User: Which surface does this nanobody cover on its target, a TNase-like domain-containing protein from Caudoviricetes sp.?

Target: MKLLLALLIFLPINSYSEEQIKILRIIDADTILVSAPFMPAPLKKQMPMRLSNVDTPNINRWANCGNEAILGEEAKKYVESLIKKSKKQQVKIVGYDKYGRWLGQIYLDGKSISDSLIEKKFARPYYGGKKQSWCNK

Starting nanobody: QVQLQESGGGLVQAGGSLRLSCVASGRVGGILFSVWFRQAPGKERKFVAAIRGRFTMYAESVKGRFTISRDNAKNTVHLQMNSLKPEDTAVYYCHSLFAGQTRSYWGKGTQVTVSS

In silico complex, binder last:
Amino acid sequence: MKLLLALLIFLPINSYSEEQIKILRIIDADTILVSAPFMPAPLKKQMPMRLSNVDTPNINRWANCGNEAILGEEAKKYVESLIKKSKKQQVKIVGYDKYGRWLGQIYLDGKSISDSLIEKKFARPYYGGKKQSWCNK
Amino acid sequence: QVQLQESGGGLVQAGGSLRLSCVASGRVGGILFSVWFRQAPGKERKFVAAIRGRFTMYAESVKGRFTISRDNAKNTVHLQMNSLKPEDTAVYYCHSLFAGQTRSYWGKGTQVTVSS
């Protein structure tokens, strides 16, 4: 008679979605603020994540020239638009750098955001070594 | 599917030691971070220790007595518990994030009982 009460106990869903890493906002084209709401105090629930394997133009005072700063801001806006248009967002953490930032990959509706950036010439593939200038003349 | 299992709990007298282990099953990358929690009867789950890379962090009540460590080759996290006190009595849970995953995972817990 009370077998349906056992089903009600499963209604408080602390499901797999509460364990997911989520995009909070875009800092620049290859740096995304992400959250892991499952992270307990005193660990931080949010951290900058660098996109792995791409190089994008720097913005603001970190740009080496005005054209780099403009391209970097355009690249940032492009990433923001892709995220806004997407229905499914998947963040994979692949490691972290020597400064403790997460390194990761982002897929929007199954497509790598890094591939989208490279197609638009807002990024170059990067696997280490010397970075190419964004200030060509 | 990833599953975490704790082991190494049990009954020990005050002043004694235990070593807890947390082992992942399934296909996972290396450990990115792990946290130990404990929950005493009728209490909220509380932070004990964390490891992230080479960085470690401890609750004030366990500093100097407990040591968290990891073995990436075995995807195992350990909690060495020394100088145990009756107030350390709790169920101990691990919580870990692995490289290549989109989520973290909880273990099922292991009981630690410290008698006076």

Advisor: It covers a largely hydrophobic target patch: the strand around Ile93 and Tyr96, nearby Trp102, the loop from Phe38 to Leu43, and the stretch from Tyr16 to Ile21. Both chains are numbered sequentially, without an antibody scheme. All structures and outcomes here are computed predictions, not assay measurements. Each mutant is compared with the best design so far, and only improvements carry forward.

User: What do Met57Tyr and Ser104Ala do to the nanobody?

Advisor: The modelled interaction gets stronger, making this the best design so far. In CDR2, Tyr57 lies against target Leu43, whereas methionine touched Pro42. In CDR3, Ala104 keeps serine's backbone hydrogen bond to target Glu19 and its contact with Phe38, so the hydroxyl seems dispensable. Binder His95 also gains a hydrogen bond to Glu19. Neither swap can be credited separately.

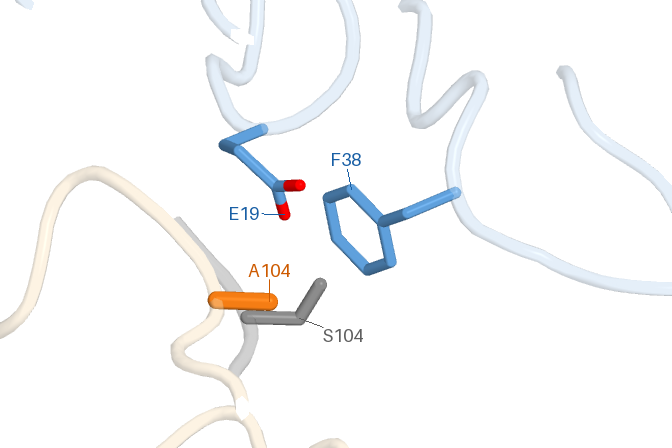
Ser104Ala beside target Glu19 and Phe38, with the old side chain gray, the new one orange and target residues blue. Each close-up shows one of several predicted models, with close polar atoms joined by dashes; the description keeps to bonds found in a majority of the models.

User: What about Leu97Met in CDR3?

Advisor: This mutant is less likely to bind, by the model. Leucine nestles against target Ile21, Ile93 and Trp102; with methionine, the nanobody has no reliable placement. A flexible, unbranched chain may fit these particular surroundings less well.

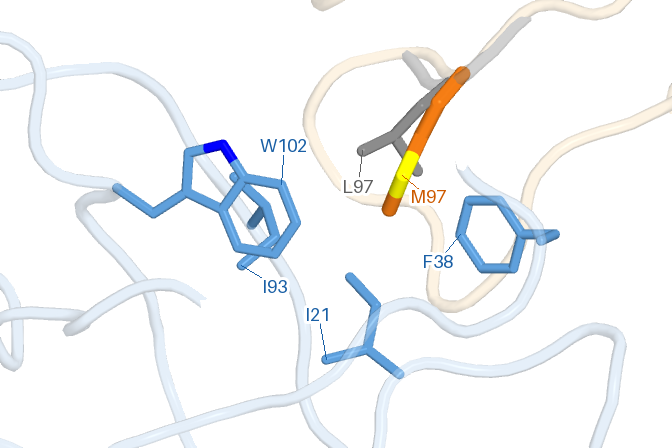
Leu97Met with target Ile21, Phe38, Ile93 and Trp102.

User: And Leu32Phe in CDR1, with Gln101Met in CDR3?

Advisor: The pair is predicted to be very harmful. Leu32 lies along target Ile93 to Tyr96, and Gln101 makes a backbone hydrogen bond to Ile93. The mutant's position is too uncertain to show what replaces those contacts.

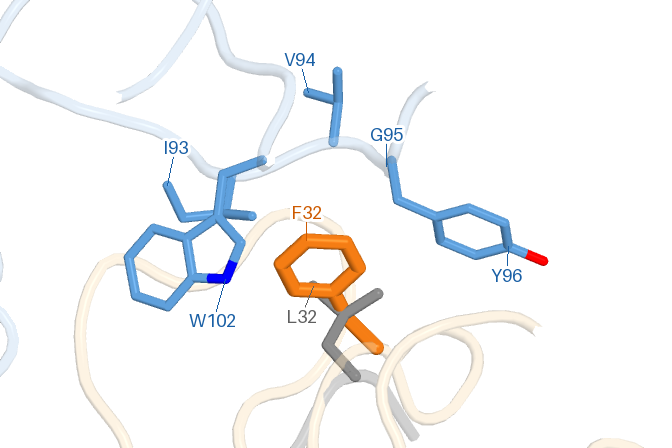
Leu32Phe with target Ile93 to Tyr96 and Trp102.

User: What does Leu32Phe do alone?

Advisor: The modelled interaction again gets much weaker, so this swap is enough to account for the pair's result. No dependable arrangement emerges. Perhaps the ring cannot settle into leucine's place against the target strand, given its present neighbours.

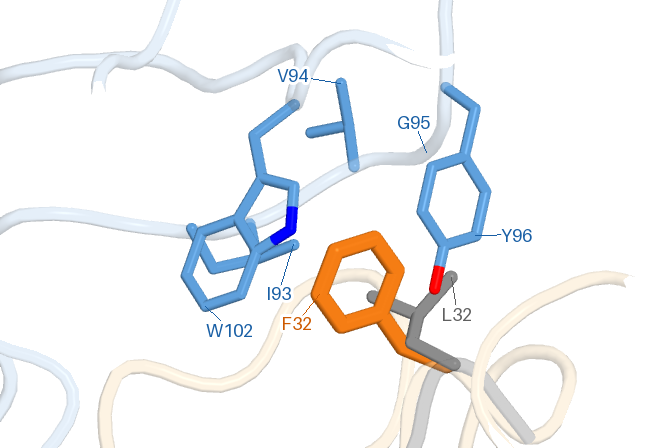
Leu32Phe near target Ile93, Val94, Gly95, Tyr96 and Trp102.

User: How about Phe33Val in CDR1 and Arg52Gln in CDR2?

Advisor: By the model, this mutant is far more likely to bind, and it becomes the best design so far. Phe33 touched target Phe38, Met39 and Leu43; valine retains only Met39. Arg52 contacted target Tyr96 and hydrogen-bonded to the target's Gly100 backbone, while glutamine rests on Leu43. Binder Ala50 now reaches Leu43 too, and Tyr57 reaches Pro42. Smaller side chains may let this target loop sit closer, though the swaps' shares are unknown.

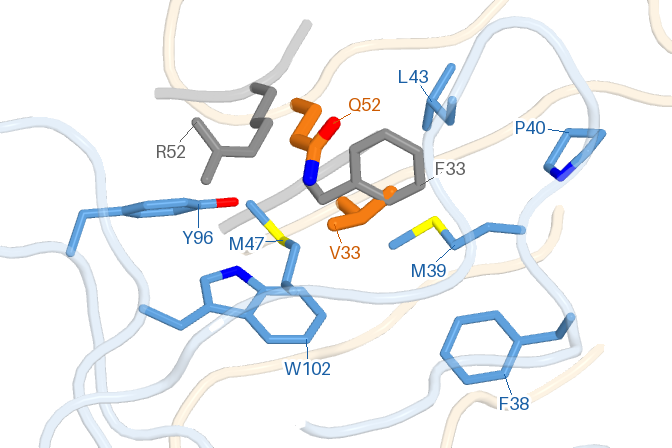
Phe33Val and Arg52Gln among target Phe38, Met39, Leu43 and Tyr96.

User: What happens with Leu97Asn and Ala104Val?

Advisor: Predicted binding gets much weaker. Leu97 touched target Trp102, and Ala104 sat against Glu19 and Phe38, but the mutant cannot be placed with confidence. Asparagine brings a polar amide to a greasy surface, and valine may crowd the backbone bond to Glu19. Either could be responsible.

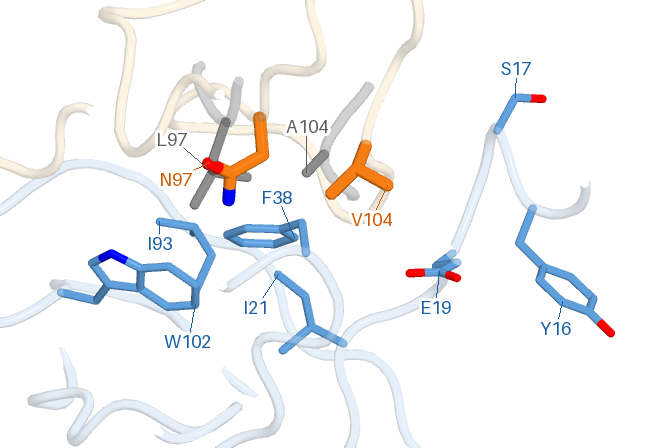
Leu97Asn and Ala104Val with target Glu19, Ile21, Phe38 and Trp102.

User: And Ala99Phe with Gly100Glu, both in CDR3?

Advisor: They are predicted to be harmless, without any gain. Phenylalanine extends alanine's contact with target Val94 across Ile93 to Tyr96, so a broader contact is not automatically better. Glu100 keeps glycine's hydrogen bond to Ile93, which uses only backbone atoms.

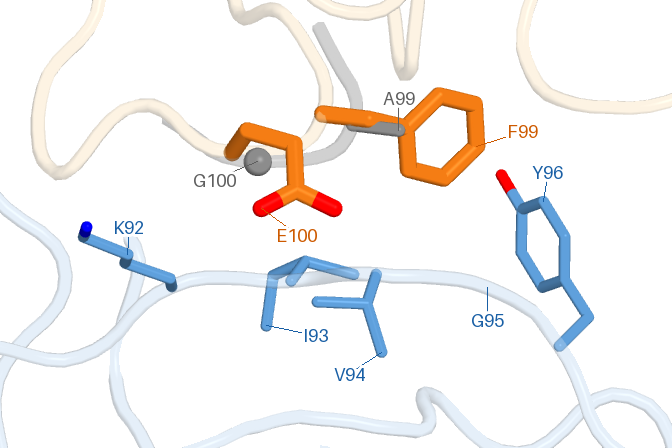
Ala99Phe and Gly100Glu along target Lys92 to Tyr96.

User: What does Leu97Ile do?

Advisor: It weakens the modelled interaction. Isoleucine keeps leucine's contact with target Trp102 and adds Phe38 and Met39, so the contacts don't explain the drop. Branching nearer the backbone may suit this position poorly.

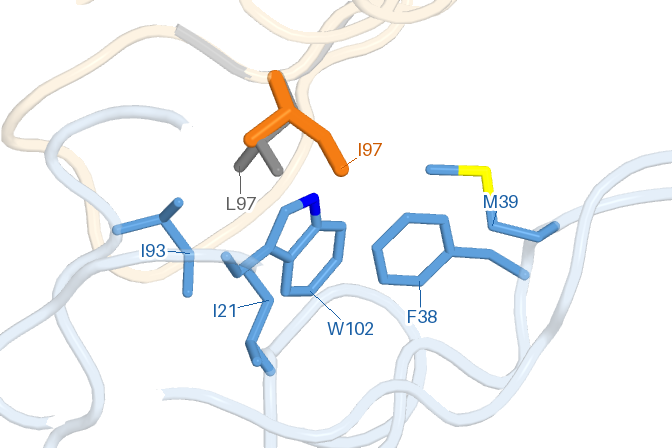
Leu97Ile with target Phe38, Met39 and Trp102.

User: What about Leu32His and Leu97Arg?

Advisor: The model makes this mutant far less likely to bind. Leu32 covered target Ile93, Gly95 and Tyr96, and Leu97 met Trp102; now no convincing complex forms. A polar ring and a positive charge plausibly sit badly on this hydrophobic patch, though their effects can't be separated.

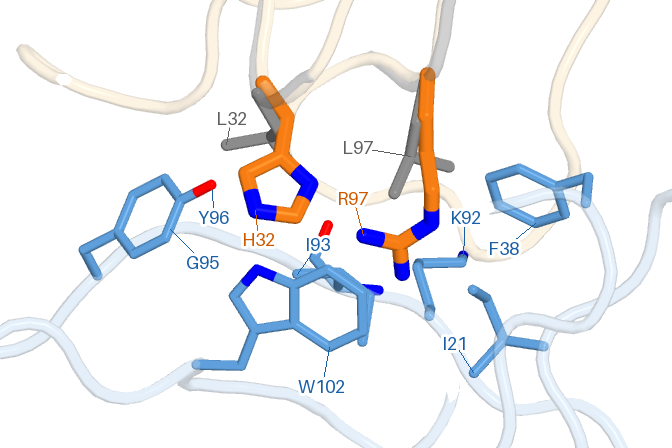
Leu32His and Leu97Arg, overlaid on the earlier design's pose, near target Ile21, Ile93, Tyr96 and Trp102.

User: And His95Gly with Gly100Lys, in CDR3?

Advisor: A large loss in binding is predicted. His95 hydrogen-bonded to target Glu19 and leaned on Phe38, whereas glycine makes no lasting contact. Lys100 preserves the backbone bond to target Ile93. Losing histidine is the likelier cause, but lysine isn't ruled out.

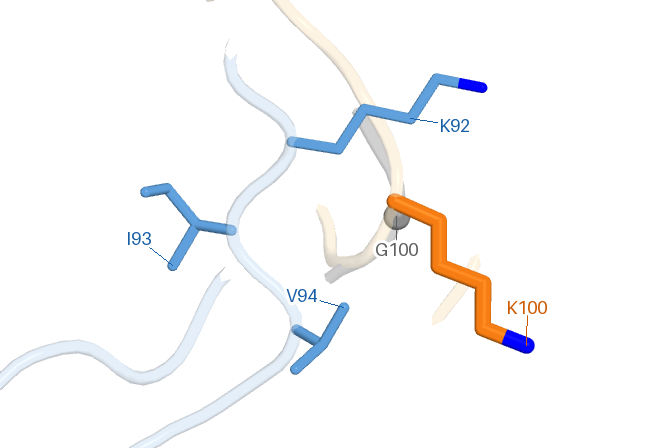
Gly100Lys beside target Lys92, Ile93 and Val94.

User: What does Gln101Met do on its own?

Advisor: The modelled interaction stays about the same. Glutamine only grazes target Val91 to Ile93 here, and methionine makes a backbone hydrogen bond to Ile93. The side chain probably matters little.

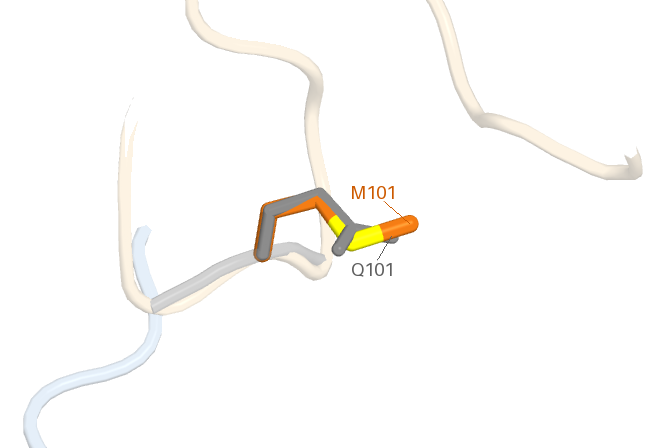
Gln101Met, with no target residue close enough to be drawn.

User: How about Leu32Val and Val33Ile?

Advisor: Together they are predicted to be very harmful. Val32 touches target Ile93 and Trp102 but loses leucine's contacts with Gly95 and Tyr96, including the backbone hydrogen bond. Ile33 still meets target Met39, while binder Tyr57 leaves Pro42. Valine may be too short, or isoleucine too bulky.

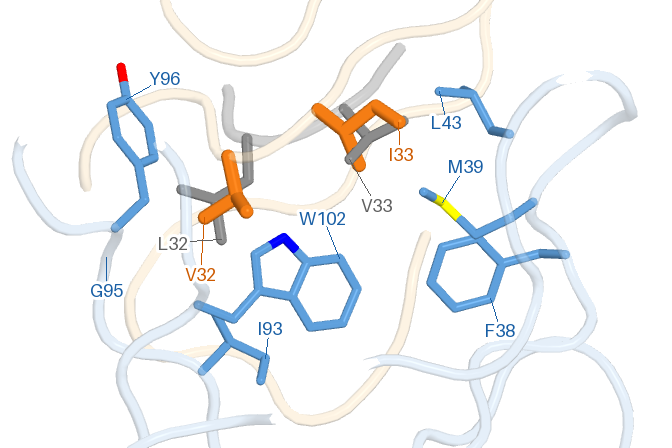
Leu32Val and Val33Ile with target Met39, Ile93, Tyr96 and Trp102.

User: And Leu32Phe in the present design?

Advisor: This time it is predicted to be helpful, giving a new best design so far. Phenylalanine keeps leucine's contacts with target Ile93, Gly95 and Tyr96 and adds Trp102, an aromatic partner. Binder Leu97 shifts from Trp102 to Ile21 and Ile93. Only Phe33Val and Arg52Gln distinguish this from the earlier single swap, so they presumably make room for the ring.

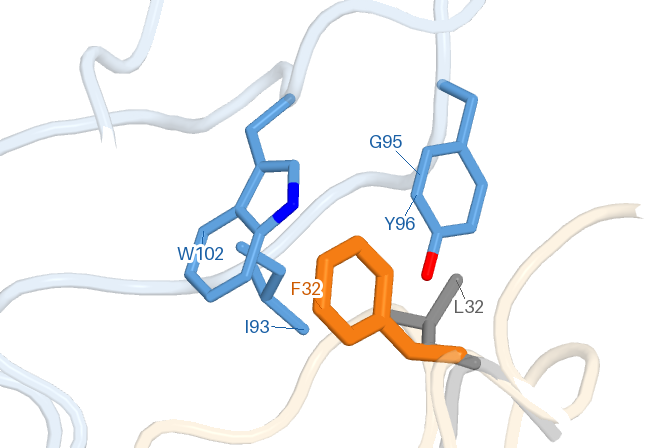
Leu32Phe against target Ile93, Gly95, Tyr96 and Trp102.

User: What does Leu97Ile do alongside Phe32?

Advisor: The mutant is again less likely to bind, by the model. Leucine reaches target Ile21, Phe38 and Ile93, but isoleucine keeps only Phe38, and binder Ala99 loses target Val94. With these isomers, shape seems to be what counts.

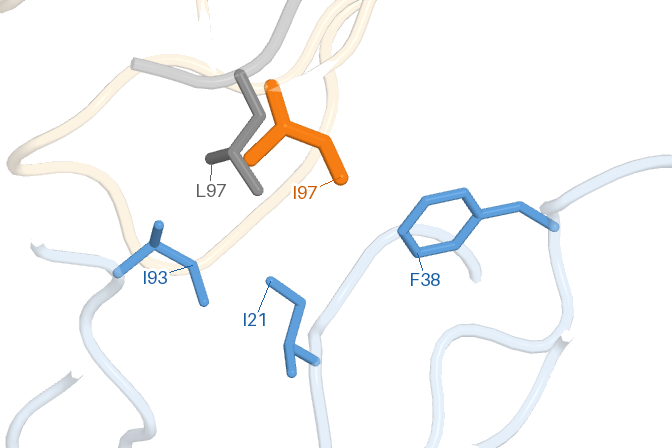
Leu97Ile with target Ile21, Phe38 and Ile93.

User: And Leu97Met with Gln101Met?

Advisor: Predicted binding hardly changes. Met97 matches leucine's contacts with target Ile21, Phe38 and Ile93, and Met101 keeps the backbone bond to Ile93, although binder Thr102 loses its bond to Ile21. Methionine's fit at 97 apparently depends on the surrounding residues.

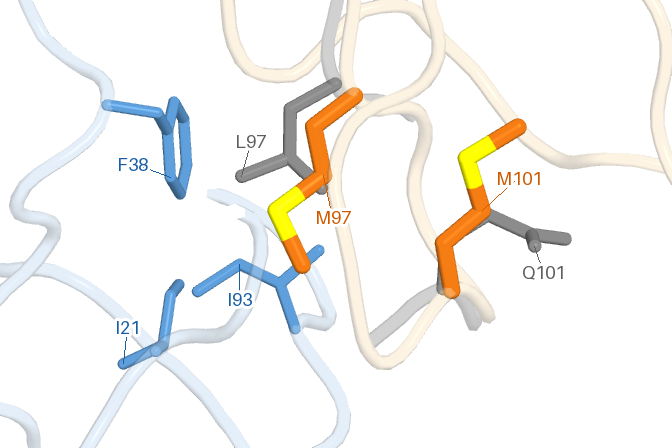
Leu97Met and Gln101Met near target Ile21, Phe38 and Ile93.

User: What about Phe32Asn, with Arg103Met in CDR3?

Advisor: The modelled interaction gets weaker. Asn32 hydrogen-bonds to the backbone of target Ile93 but gives up the ring's contacts with Gly95 and Trp102, and binder Gln101 loses its bond to Ile93. Met103 touches target Tyr16, Glu19 and Gln20, as arginine did. Lost hydrophobic cover could explain this, as could removing a positive charge near Glu19.

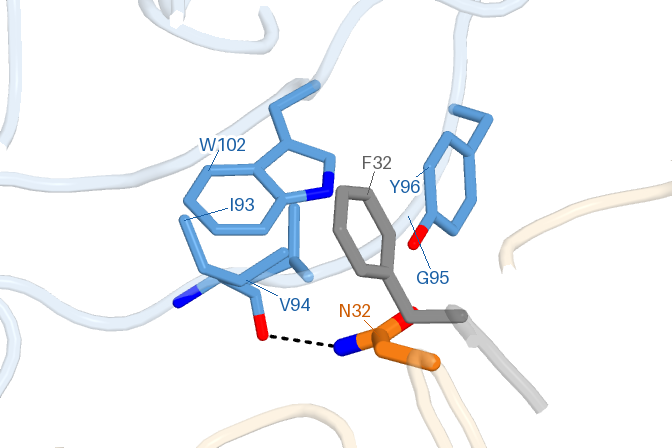
Phe32Asn with target Ile93 to Tyr96 and Trp102.

User: And Gly53Ser in CDR2, with Arg103Lys?

Advisor: The model treats them as neutral. Serine rests against target Tyr96, where glycine made a backbone hydrogen bond. Lysine preserves arginine's charge and its contacts with target Tyr16, Glu19 and Gln20.

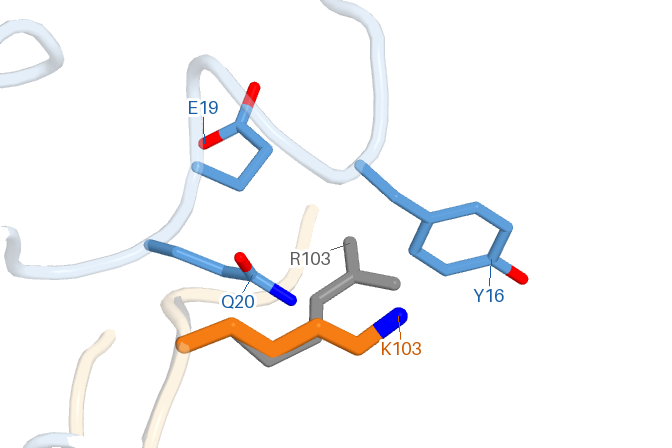
Arg103Lys beside target Tyr16, Glu19 and Gln20.

User: What happens with Val33Tyr, plus Phe98Tyr in CDR3?

Advisor: This mutant is far less likely to bind, by the model. Tyr33 spreads beyond target Met39 onto Phe38 and Leu43, while binder Phe47 loses Pro40 and binder His95 loses Glu19 and Phe38. Either ring at 98 only brushes target Ile93. Bulk at 33 may be wedging the surfaces apart, though that swap isn't isolated.

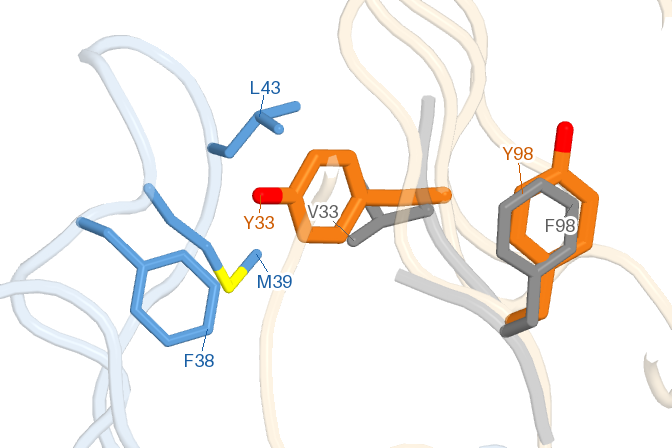
Val33Tyr and Phe98Tyr with target Phe38, Met39 and Leu43.

User: Which design is best overall?

Advisor: The one carrying Leu32Phe, Phe33Val, Arg52Gln, Met57Tyr and Ser104Ala. It has a confidently modelled interface and is predicted to be far more likely to bind than the starting nanobody.

Final sequence: QVQLQESGGGLVQAGGSLRLSCVASGRVGGIFVSVWFRQAPGKERKFVAAIQGRFTYYAESVKGRFTISRDNAKNTVHLQMNSLKPEDTAVYYCHSLFAGQTRAYWGKGTQVTVSS

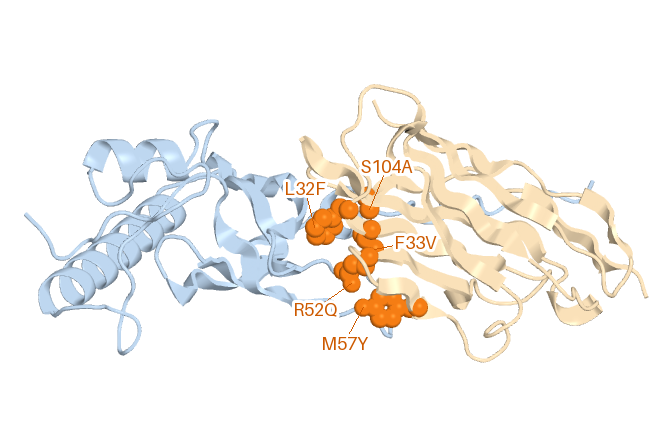
The final complex, with the target pale blue, the binder pale orange and side chains that differ from the start as orange spheres.

User: What does this target want from a binder?

Advisor: The predictions favor well-fitted hydrophobic side chains over target Ile21, Ile93, Tyr96 and Trp102: leucine at binder position 97, and phenylalanine at 32 once Val33 and Gln52 are present. For the target loop from Met39 to Leu43, they favor that small valine, with Gln52, Tyr57 and the framework's Val35, Phe37 and Phe47.

Along CDR3, they favor keeping His95 and a small residue at 104 against target Glu19 and Phe38, and a long, perhaps positive, side chain at 103. Binder positions 100 and 101 bond through their backbones and appear more tolerant.

They disfavor isoleucine at 97 and, less certainly because those swaps come in pairs, polar residues at 32 or 97, valine at 32, extra bulk at 33 and glycine at 95.